Designing a minibinder against a polyphosphate kinase N-terminal domain-containing protein

The target is a polyphosphate kinase N-terminal domain-containing protein from Bacillota.

Target sequence: MMNKNYDFSYTQDRELSWLKFNERVLREADKKNVPIFERLKFLEIFTNNLDEFFMVRVGSIHEMSLIHDNHRDIRSDLTPEEQLDEIAKHVRPLYELRDKIFAKVSRELADKKIKRCQIEELEKEEKKN

Starting binder: MIRLLGSFRVKGSGGKIYDVYYFAVPLGSESFPFVALALSEDSDDDDVSDDEEENNAIVKELLDVIRRDELLANQ

Here is the predicted structure of the unmutated complex.
Amino acid sequence: MMNKNYDFSYTQDRELSWLKFNERVLREADKKNVPIFERLKFLEIFTNNLDEFFMVRVGSIHEMSLIHDNHRDIRSDLTPEEQLDEIAKHVRPLYELRDKIFAKVSRELADKKIKRCQIEELEKEEKKN
Amino acid sequence: MIRLLGSFRVKGSGGKIYDVYYFAVPLGSESFPFVALALSEDSDDDDVSDDEEENNAIVKELLDVIRRDELLANQ
């Protein structure tokens, strides 16, 4: 179906560019020649950026729903719920990749005798002192 | 930012003394605790293995990152 490019086109380009930038940040965390604690920092930066992007987009959808009587956004022809679903489809694969990379880095840390632990384990070690 | 949760000194076999560091790795709203072990400077250096030297270097790198982040947060 022919629809004219919507007013959202400039917003989509900026959002896509931002997501691509954050994918590059995430891929830095997957490089073995990057110092291992810097890889953890890249995972943190990625997570903070994506969490903020999602929160900002939710706020934007809410703001637009107030202007357009809370039905369908005239630019995208989507309900607020549909817009959130579309955003989630784009970001979910990135969060899944982040989880895989974090698991890899955690295994590399364990190989270097730096291990994941639980709060209960921390309390047990304190009691020995 | 990676944060130090606590540190303790423990005695190991053969008179070796270890520093134990607990730190947290934040990812968004989640925080993941880890533990690292390093041979203390107070231990007998003549018995330091290659693995222990490598572990000490990695823990030094960790502590440098934590200290850097703490200094930035205090400004």
């Amino acid at each position: 179906m022919m629809n004219k490019n919507y007013d959202f086109s400039y917003t989509q380009d900026r959002e896509l560019s931002w997501l691509k930038f954050n994918e590059r940040v995430l891929r830095e965390a997957d490089k073995k020649n990057v110092p291992i604690f810097e890889r953890l920092k890249f995972l943190e930066i990625f997570t903070n950026n994506l969490d903020e992007f999602f929160m900002v987009r939710v706020g934007s959808i809410h703001e637009m729903s107030l202007i357009h009587d809370n039905h369908r956004d005239i630019r995208s022809d989507l309900t607020p719920e549909e817009q959130l679903d579309e955003i989630a489809k784009h970001v979910r694969p990135l969060y899944e990749l982040r989880d895989k990379i974090f698991a890899k880095v955690s295994r590399e840390l364990a190989d270097k005798k730096i291990k994941r632990c639980q709060i209960e384990e921390l309390e047990k070690e304190e009691k020995k002192n | 930012m990676i944060r130090l949760l606590g540190s303790f000194r423990v005695k190991g076999s053969g008179g070796k003394i270890y520093d134990v560091y607990y730190f947290a790795v934040p990812l968004g709203s989640e925080s993941f605790p880890f533990v690292a072990l390093a041979l203390s400077e107070d231990s007998d250096d003549d018995d330091v293995s290659d693995d222990e030297e490598e572990n000490n270097a990695i823990v030094k790198e960790l502590l440098d990152v934590i200290r850097r982040d703490e200094l930035l947060a205090n400004q």

Every structure and every change in binding described here is computed, not measured.

1. The binder mutant p.Glu61Asp + p.Asp69Arg is predicted to bind worse than the starting design, which remains the running best. Both replacements sit in the binder's helix. The shorter Asp61 still rests against target Phe37, while reversing the charge at position 69 trades a salt bridge with target Lys41 for one with Glu44. Binder Arg68 also loses its bridge to target Glu38, so the original charges may suit this patch better.

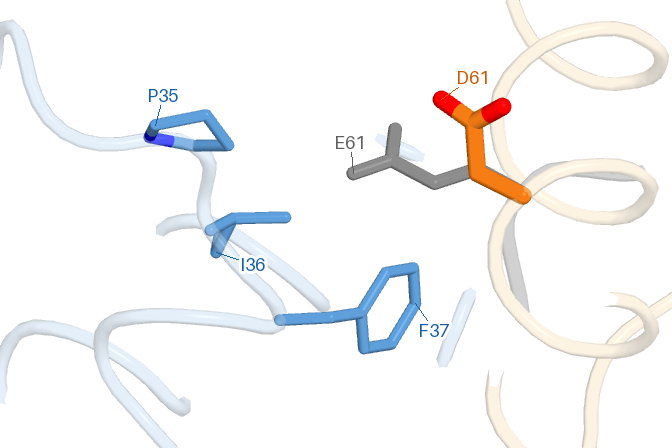
Close-up of p.Glu61Asp, with the old side chain gray, the new one orange, and target Pro35, Ile36 and Phe37 blue. These views use one predicted model apiece and draw its polar contacts as dashes; the text follows the consensus of the predictions, so the two can differ.

2. With p.Ile2Met + p.Val25Met + p.Pro33Ile, the design ranks far worse. The methionines, in strands 1 and 2, both keep contact with target Leu40, but position 2 lets go of target Phe37. In strand 3, Ile33 preserves the backbone hydrogen bond to target Cys117 and reaches Leu122. Binder Phe8, Phe23 and Pro26 all lose contacts, suggesting that the sheet sits less snugly.

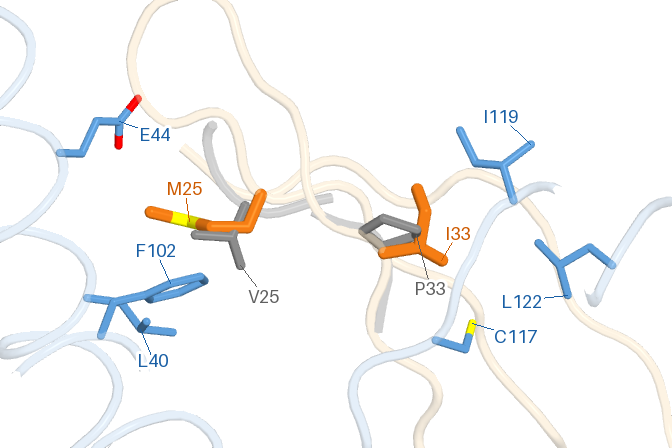
p.Pro33Ile and p.Val25Met, with target Leu40, Cys117 and Leu122.

3. Combining p.Phe32Met + p.Pro33Asp + p.Phe34Leu + p.Val35Arg gives a large predicted loss. This stretch of strand 3 normally pairs its backbone with target Lys115 and Cys117 and sets Phe34 among target Phe102, Leu109 and Ile114. The mutant cannot be placed reliably. Removing aromatic rings while adding charges plausibly spoils a largely hydrophobic fit.

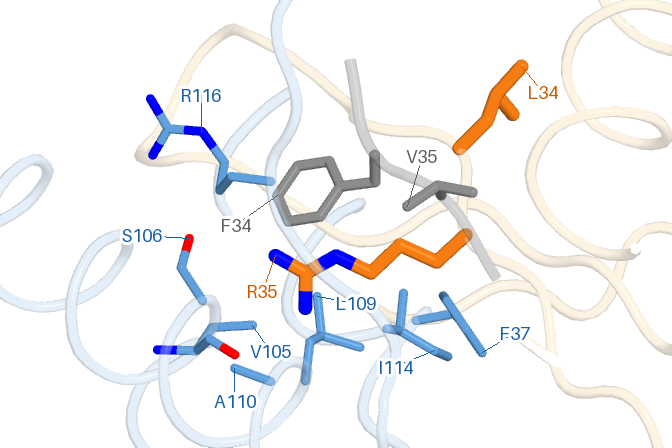
p.Phe34Leu and p.Val35Arg overlaid on the earlier pose, near target Leu109, Ile114 and Arg116.

4. The mutant p.Tyr22Thr + p.Phe23Thr + p.Ala36Leu + p.Leu62His is much less likely to bind, by the model. In the running best, Tyr22 in strand 2 covers target Cys117, Leu122 and Glu125. Binder Phe23 and Ala36 meet target Ile114, and binder Leu62 meets target Phe37. No dependable complex emerges, so lost hydrophobic surface and crowding at position 36 are only possible causes.

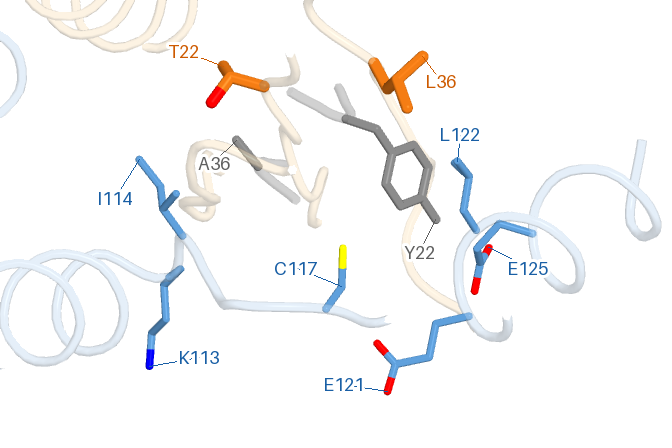
p.Ala36Leu and p.Tyr22Thr overlaid on the earlier pose, near target Ile114, Cys117 and Leu122.

5. The set p.Phe23Ile + p.Phe34Ile + p.Asn55Tyr + p.Asp69Gln is predicted to be very harmful. It removes the rings beside target Ile114, enlarges the helix residue touching target Lys113, and neutralizes the partner of target Lys41. The resulting arrangement is uncertain. Isoleucine is hydrophobic too, but its branched shape may be a poor substitute for a flat ring.

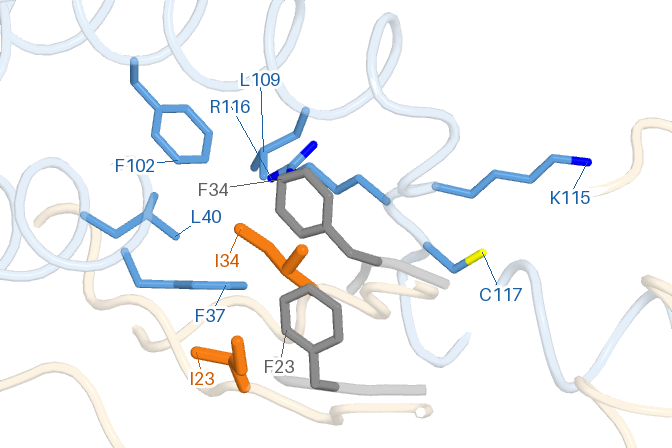
p.Phe34Ile and p.Phe23Ile, with target Phe37, Phe102 and Leu109.

6. For p.Gly28Lys + p.Pro33Tyr + p.Phe34Ser + p.Glu61Met, predicted binding is far worse. Gly28, in a binder loop, originally just grazes target Thr47, Asn48 and Asp51, whereas binder Phe34 is well surrounded. A small, polar serine probably cannot fill that space, although the model settles on no clear complex and the other replacements may contribute.

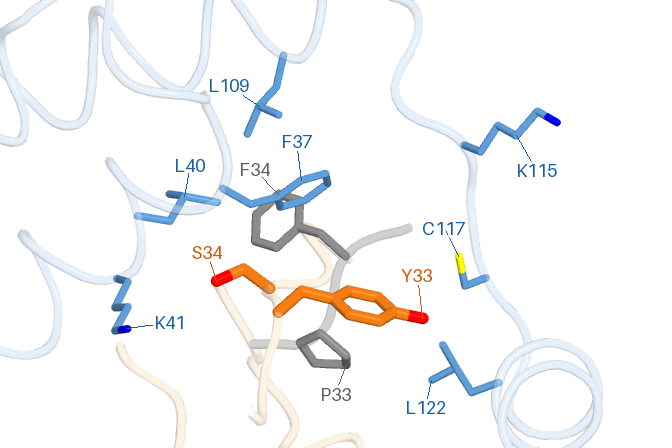
p.Phe34Ser and p.Pro33Tyr, with target Leu109, Lys115 and Cys117.

7. The pair p.Phe8Lys + p.Leu27Gly ranks far worse. Before the change, Phe8 in strand 1 lies against target Glu126, and Leu27 in strand 2 nestles among target Leu43, Glu44 and Phe102. Lysine might suit an acidic neighbor, but glycine has no side chain to do the leucine's job. With the mutant's position unresolved, that explanation stays tentative.

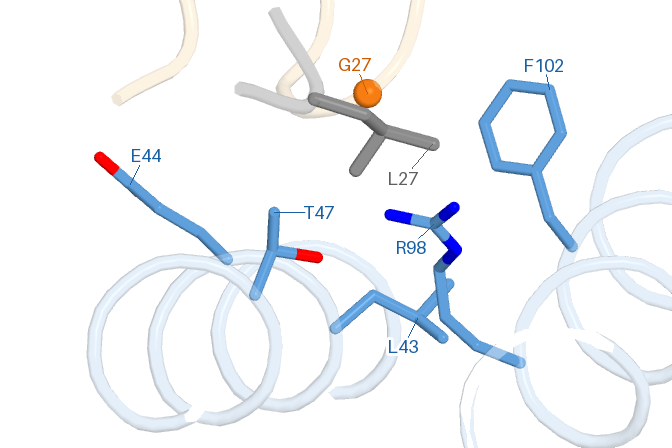
p.Leu27Gly beside target Leu43, Glu44 and Phe102.

8. Making p.Phe8Tyr + p.Leu27Met + p.Phe34His + p.Glu61Asp brings a large predicted loss. Most of these replacements are conservative, but histidine puts a smaller, more polar ring where binder Phe34 meets target Phe102, Leu109 and Ile114. That makes it the likeliest culprit, though there is no trustworthy structure to check.

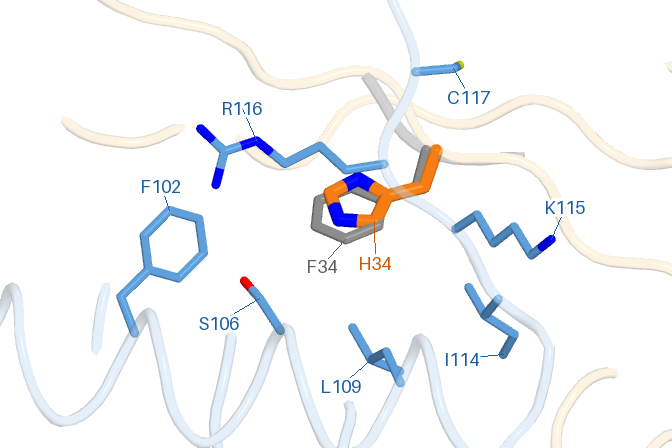
p.Phe34His among target Phe102, Leu109 and Ile114.

9. The mutant p.Phe8Tyr + p.Ile58Leu + p.Arg67Lys is predicted to bind better and becomes the running best. In the helix, Leu58 keeps the isoleucine's contacts with target Phe37, Lys112 and Ile114, and position 67 has no lasting contact before or after. Binder Tyr8 leaves target Glu126 and only brushes Glu125. Leucine may fit more comfortably, but the contacts do not explain the gain.

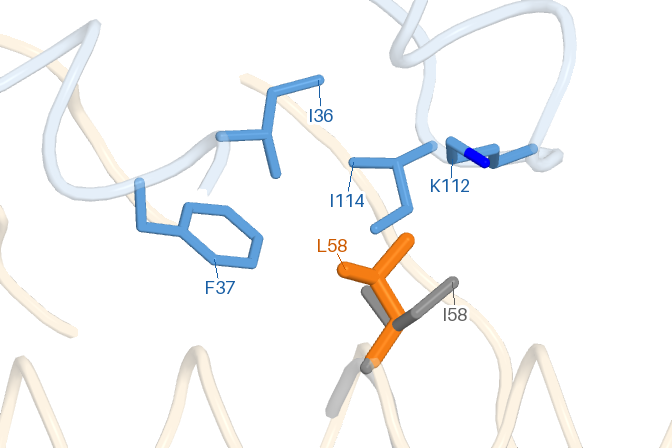
p.Ile58Leu beside target Phe37, Lys112 and Ile114.

10. Adding p.Leu5Met + p.Phe32Leu is predicted to be harmful. In strand 1, Met5 only skims target Leu122, which the leucine sat firmly against. Binder Leu32 keeps target Phe102 and adds Arg116, while binder Leu27 exchanges target Glu44 for Arg98. Either the looser contact at position 5 or the missing ring at 32 could be responsible.

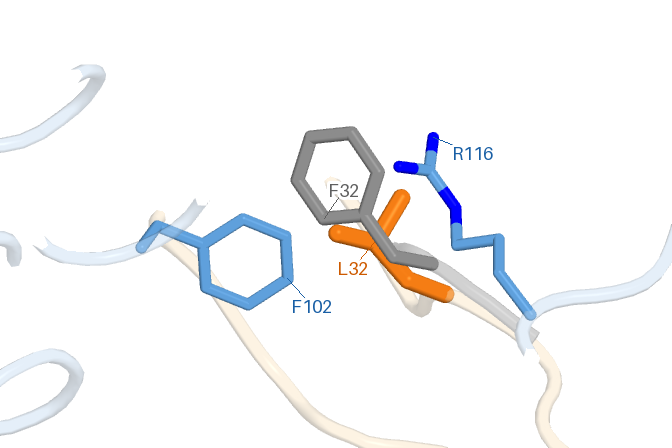
p.Phe32Leu next to target Phe102 and Arg116.

11. The combination p.Pro33Tyr + p.Phe34Tyr + p.Asp69Tyr ranks worse. Binder Tyr33 holds the backbone bond to target Cys117 and extends to Ile119 and Leu122. Binder Tyr34 hydrogen-bonds to target Ser106 but loses Phe102, and position 69 gives up its salt bridge with target Lys41 for a glancing touch. The new contacts apparently do not repay the lost ones.

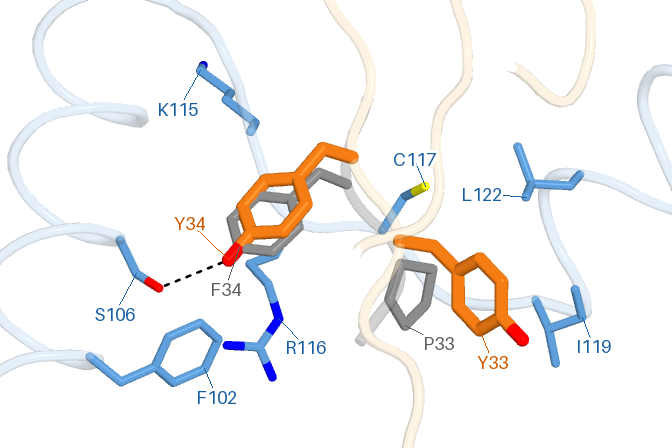
p.Phe34Tyr and p.Pro33Tyr, with target Phe102, Ser106, Cys117 and Ile119.

12. With p.Phe32Asp + p.Pro33Met + p.Ala36Ile, the design is much less likely to bind, by the model. All three lie in strand 3, where an acid replaces the ring against target Phe102 and a bulky side chain replaces the alanine against target Ile114. No convincing placement is found, perhaps because charge and crowding disturb the strand pairing.

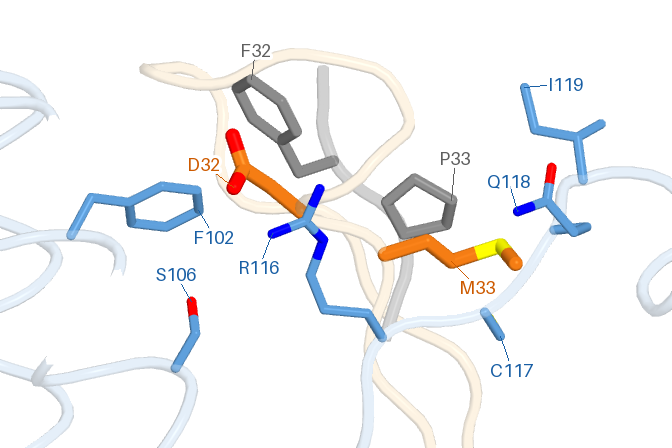
p.Pro33Met and p.Phe32Asp overlaid on the earlier pose, near target Phe102, Arg116 and Cys117.

13. The pair p.Gly6Ala + p.Asn55Ile gives a predicted gain, and both join the running best. Ala6 brings strand 1 into light contact with target Leu122 and Glu126. In the helix, Ile55 leans on target Lys112 and Lys113, which asparagine hardly reached, probably using the nonpolar stems of those lysines. Binder Glu54 also gains target Lys112, although binder Phe34 loses target Ile114 and binder Leu58 loses target Phe37. Neither replacement can be credited alone.

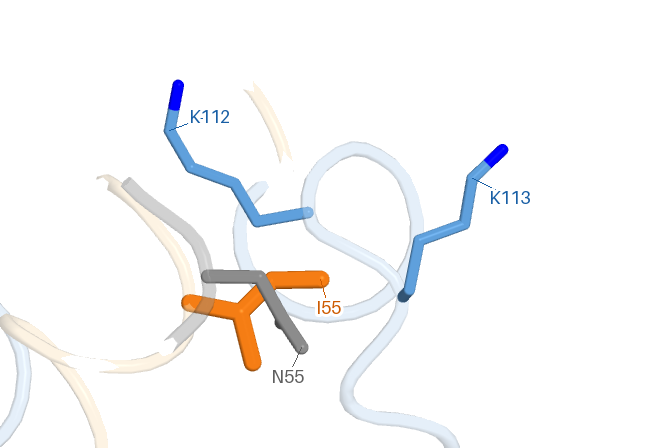
p.Asn55Ile alongside target Lys112 and Lys113.

14. The mutant p.Phe23Tyr + p.Phe34Glu is predicted to bind far worse. It adds a hydroxyl to the ring touching target Phe37 and Ile114, and puts a negative charge at the site lined by target Phe102 and Leu109. Burying a charge is usually costly, which may be why the model cannot seat this binder with confidence.

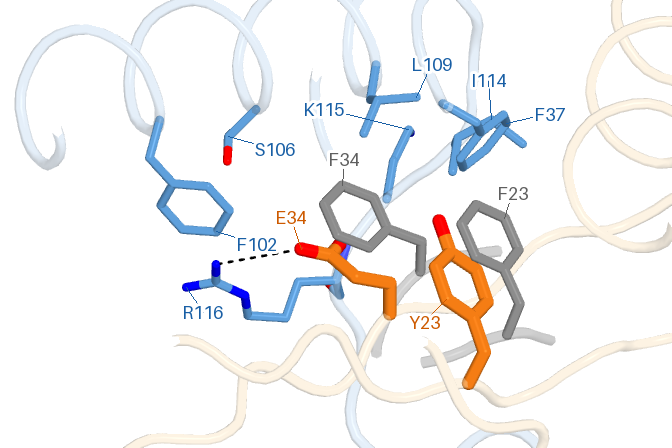
p.Phe34Glu and p.Phe23Tyr, with target Phe37, Phe102, Leu109 and Ile114.

15. Together, p.Leu5Val + p.Pro33Asp + p.Leu58Ala are predicted to be very harmful. The leucines that reach target Leu122 from strand 1, and target Lys112 and Ile114 from the helix, both give way to shorter residues. An acid also arrives beside target Cys117. The binding geometry is unclear, but thinner hydrophobic contact is a reasonable guess at the cause.

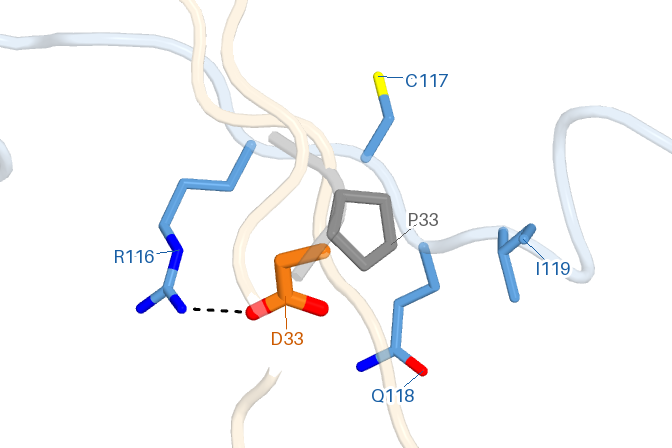
p.Pro33Asp near target Arg116, Cys117 and Ile119.

16. With p.Phe23Val + p.Glu61Leu, the design ranks worse. Val23 no longer reaches target Phe37 or Ile114 from strand 2. Binder Leu61 keeps target Phe37 but loses Pro35 and the glutamate's hydrogen bond to the backbone of target Ile36. Binder Phe34 and Leu58 regain target Ile114 and Phe37, respectively, which seems too little to compensate.

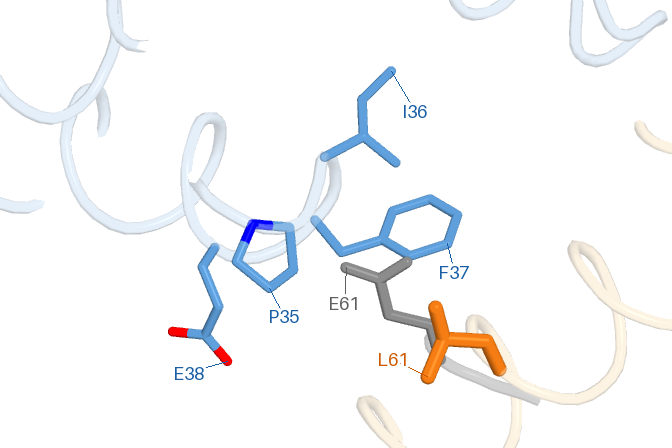
p.Glu61Leu beside target Pro35, Ile36 and Phe37.

17. The replacements p.Val35Asp + p.Glu61Phe produce a large predicted loss. Asp35 preserves strand 3's backbone bond to target Lys115 and its contact with Cys117. Binder Phe61 keeps target Phe37 but gives up Pro35 and the bond to Ile36, and binder Leu5 slips off target Leu122. These shifts look modest for such a drop, so shielding the aspartate from water may carry a further cost.

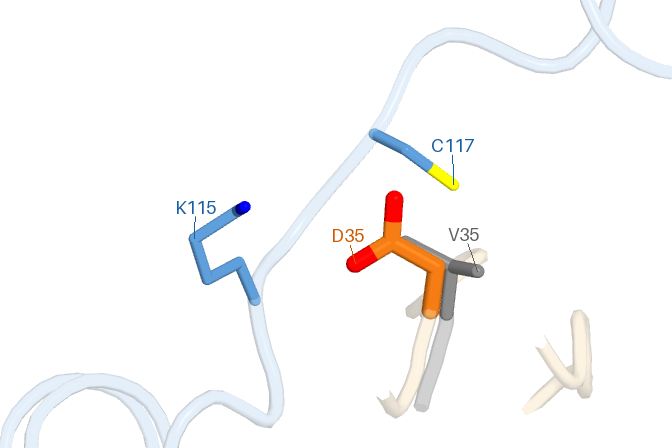
p.Val35Asp next to target Lys115 and Cys117.

18. The mutant p.Leu27Phe + p.Phe34Trp + p.Ala36Val + p.Asp69Gln ranks far worse. Binder Phe27 trades target Leu43 for Arg98, and neither Trp34 nor the binder's unchanged Phe32 holds on to target Phe102. Binder Val36 still meets target Ile114, while position 69 now offers target Lys41 a hydrogen bond in place of a salt bridge. The larger side chains may overfill the center of the interface.

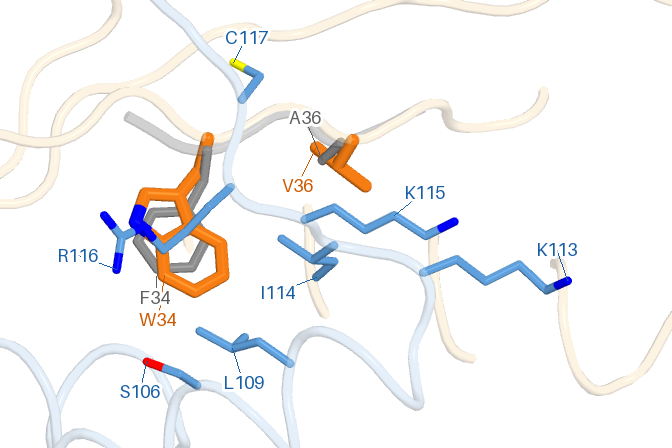
p.Phe34Trp and p.Ala36Val, with target Ser106, Leu109 and Ile114.

19. The mutant p.Val10Glu + p.Ser13Lys + p.Pro26Tyr + p.Leu37Pro is more likely to bind, by the model, and becomes the running best. Pro37 in strand 3 makes a new contact with target Lys113. Binder Leu27 gains target Thr47, and binder Phe34 exchanges target Ser106 for Ile114. However, binder Glu10 sits near the like-charged target Glu125, Tyr26 has only a faint version of the proline's contact with target Glu44, and binder Lys13 makes no persistent contact. The contacts explain this gain only partly.

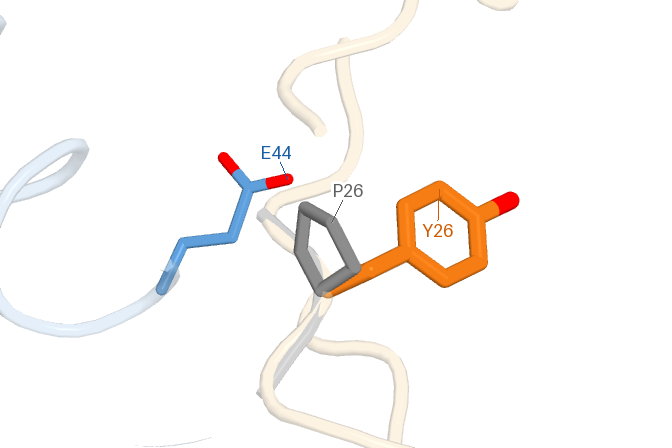
p.Pro26Tyr beside target Glu44.

The best design overall carries p.Gly6Ala + p.Phe8Tyr + p.Val10Glu + p.Ser13Lys + p.Pro26Tyr + p.Leu37Pro + p.Asn55Ile + p.Ile58Leu + p.Arg67Lys. It ranks far better than the start, and its interface is predicted with confidence.

Final binder: MIRLLASYREKGKGGKIYDVYYFAVYLGSESFPFVAPALSEDSDDDDVSDDEEEINALVKELLDVIKRDELLANQ

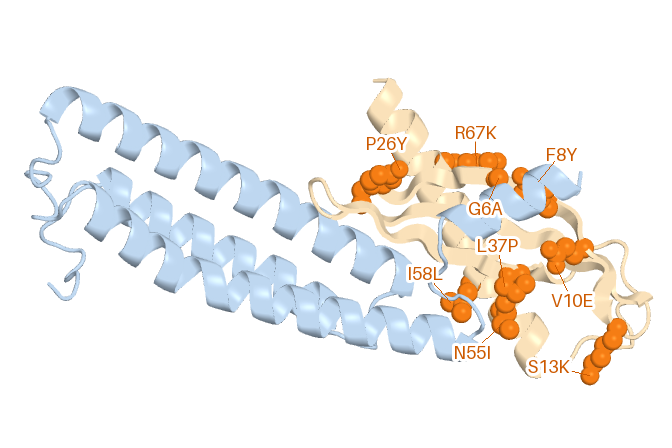
The whole final complex, with the target pale blue, the binder pale orange, and side chains that differ from the start as orange spheres.

The predictions favor a binder whose third strand pairs with the target, through backbone hydrogen bonds from Pro33 and Val35 to target Cys117 and Lys115. Between them, they favor phenylalanine at position 34, facing target Phe102, Leu109 and Ile114. Every mutant that replaces it ranks worse, though always with other replacements present. Around it, they favor hydrophobic side chains of the original size: aromatic rings at binder positions 22, 23 and 32, leucines at 5 and 27, and a small alanine at 36.

In the helix, the favored pattern is aliphatic residues at 55 and 58 against target Lys112 to Ile114, with binder Glu61 and Leu62 beside target Phe37. Complementary charges complete it, as binder Glu54, Arg68 and Asp69 pair with target Lys112, Glu38 and Lys41, respectively.

The predictions argue against charges at binder positions 32 to 35, against shrinking or enlarging the central hydrophobic residues, and against giving up Glu61 or Asp69. Because no replacement is tested alone, these are inferences from combinations. The predicted gains all come from keeping that center intact and adjusting the residues around it.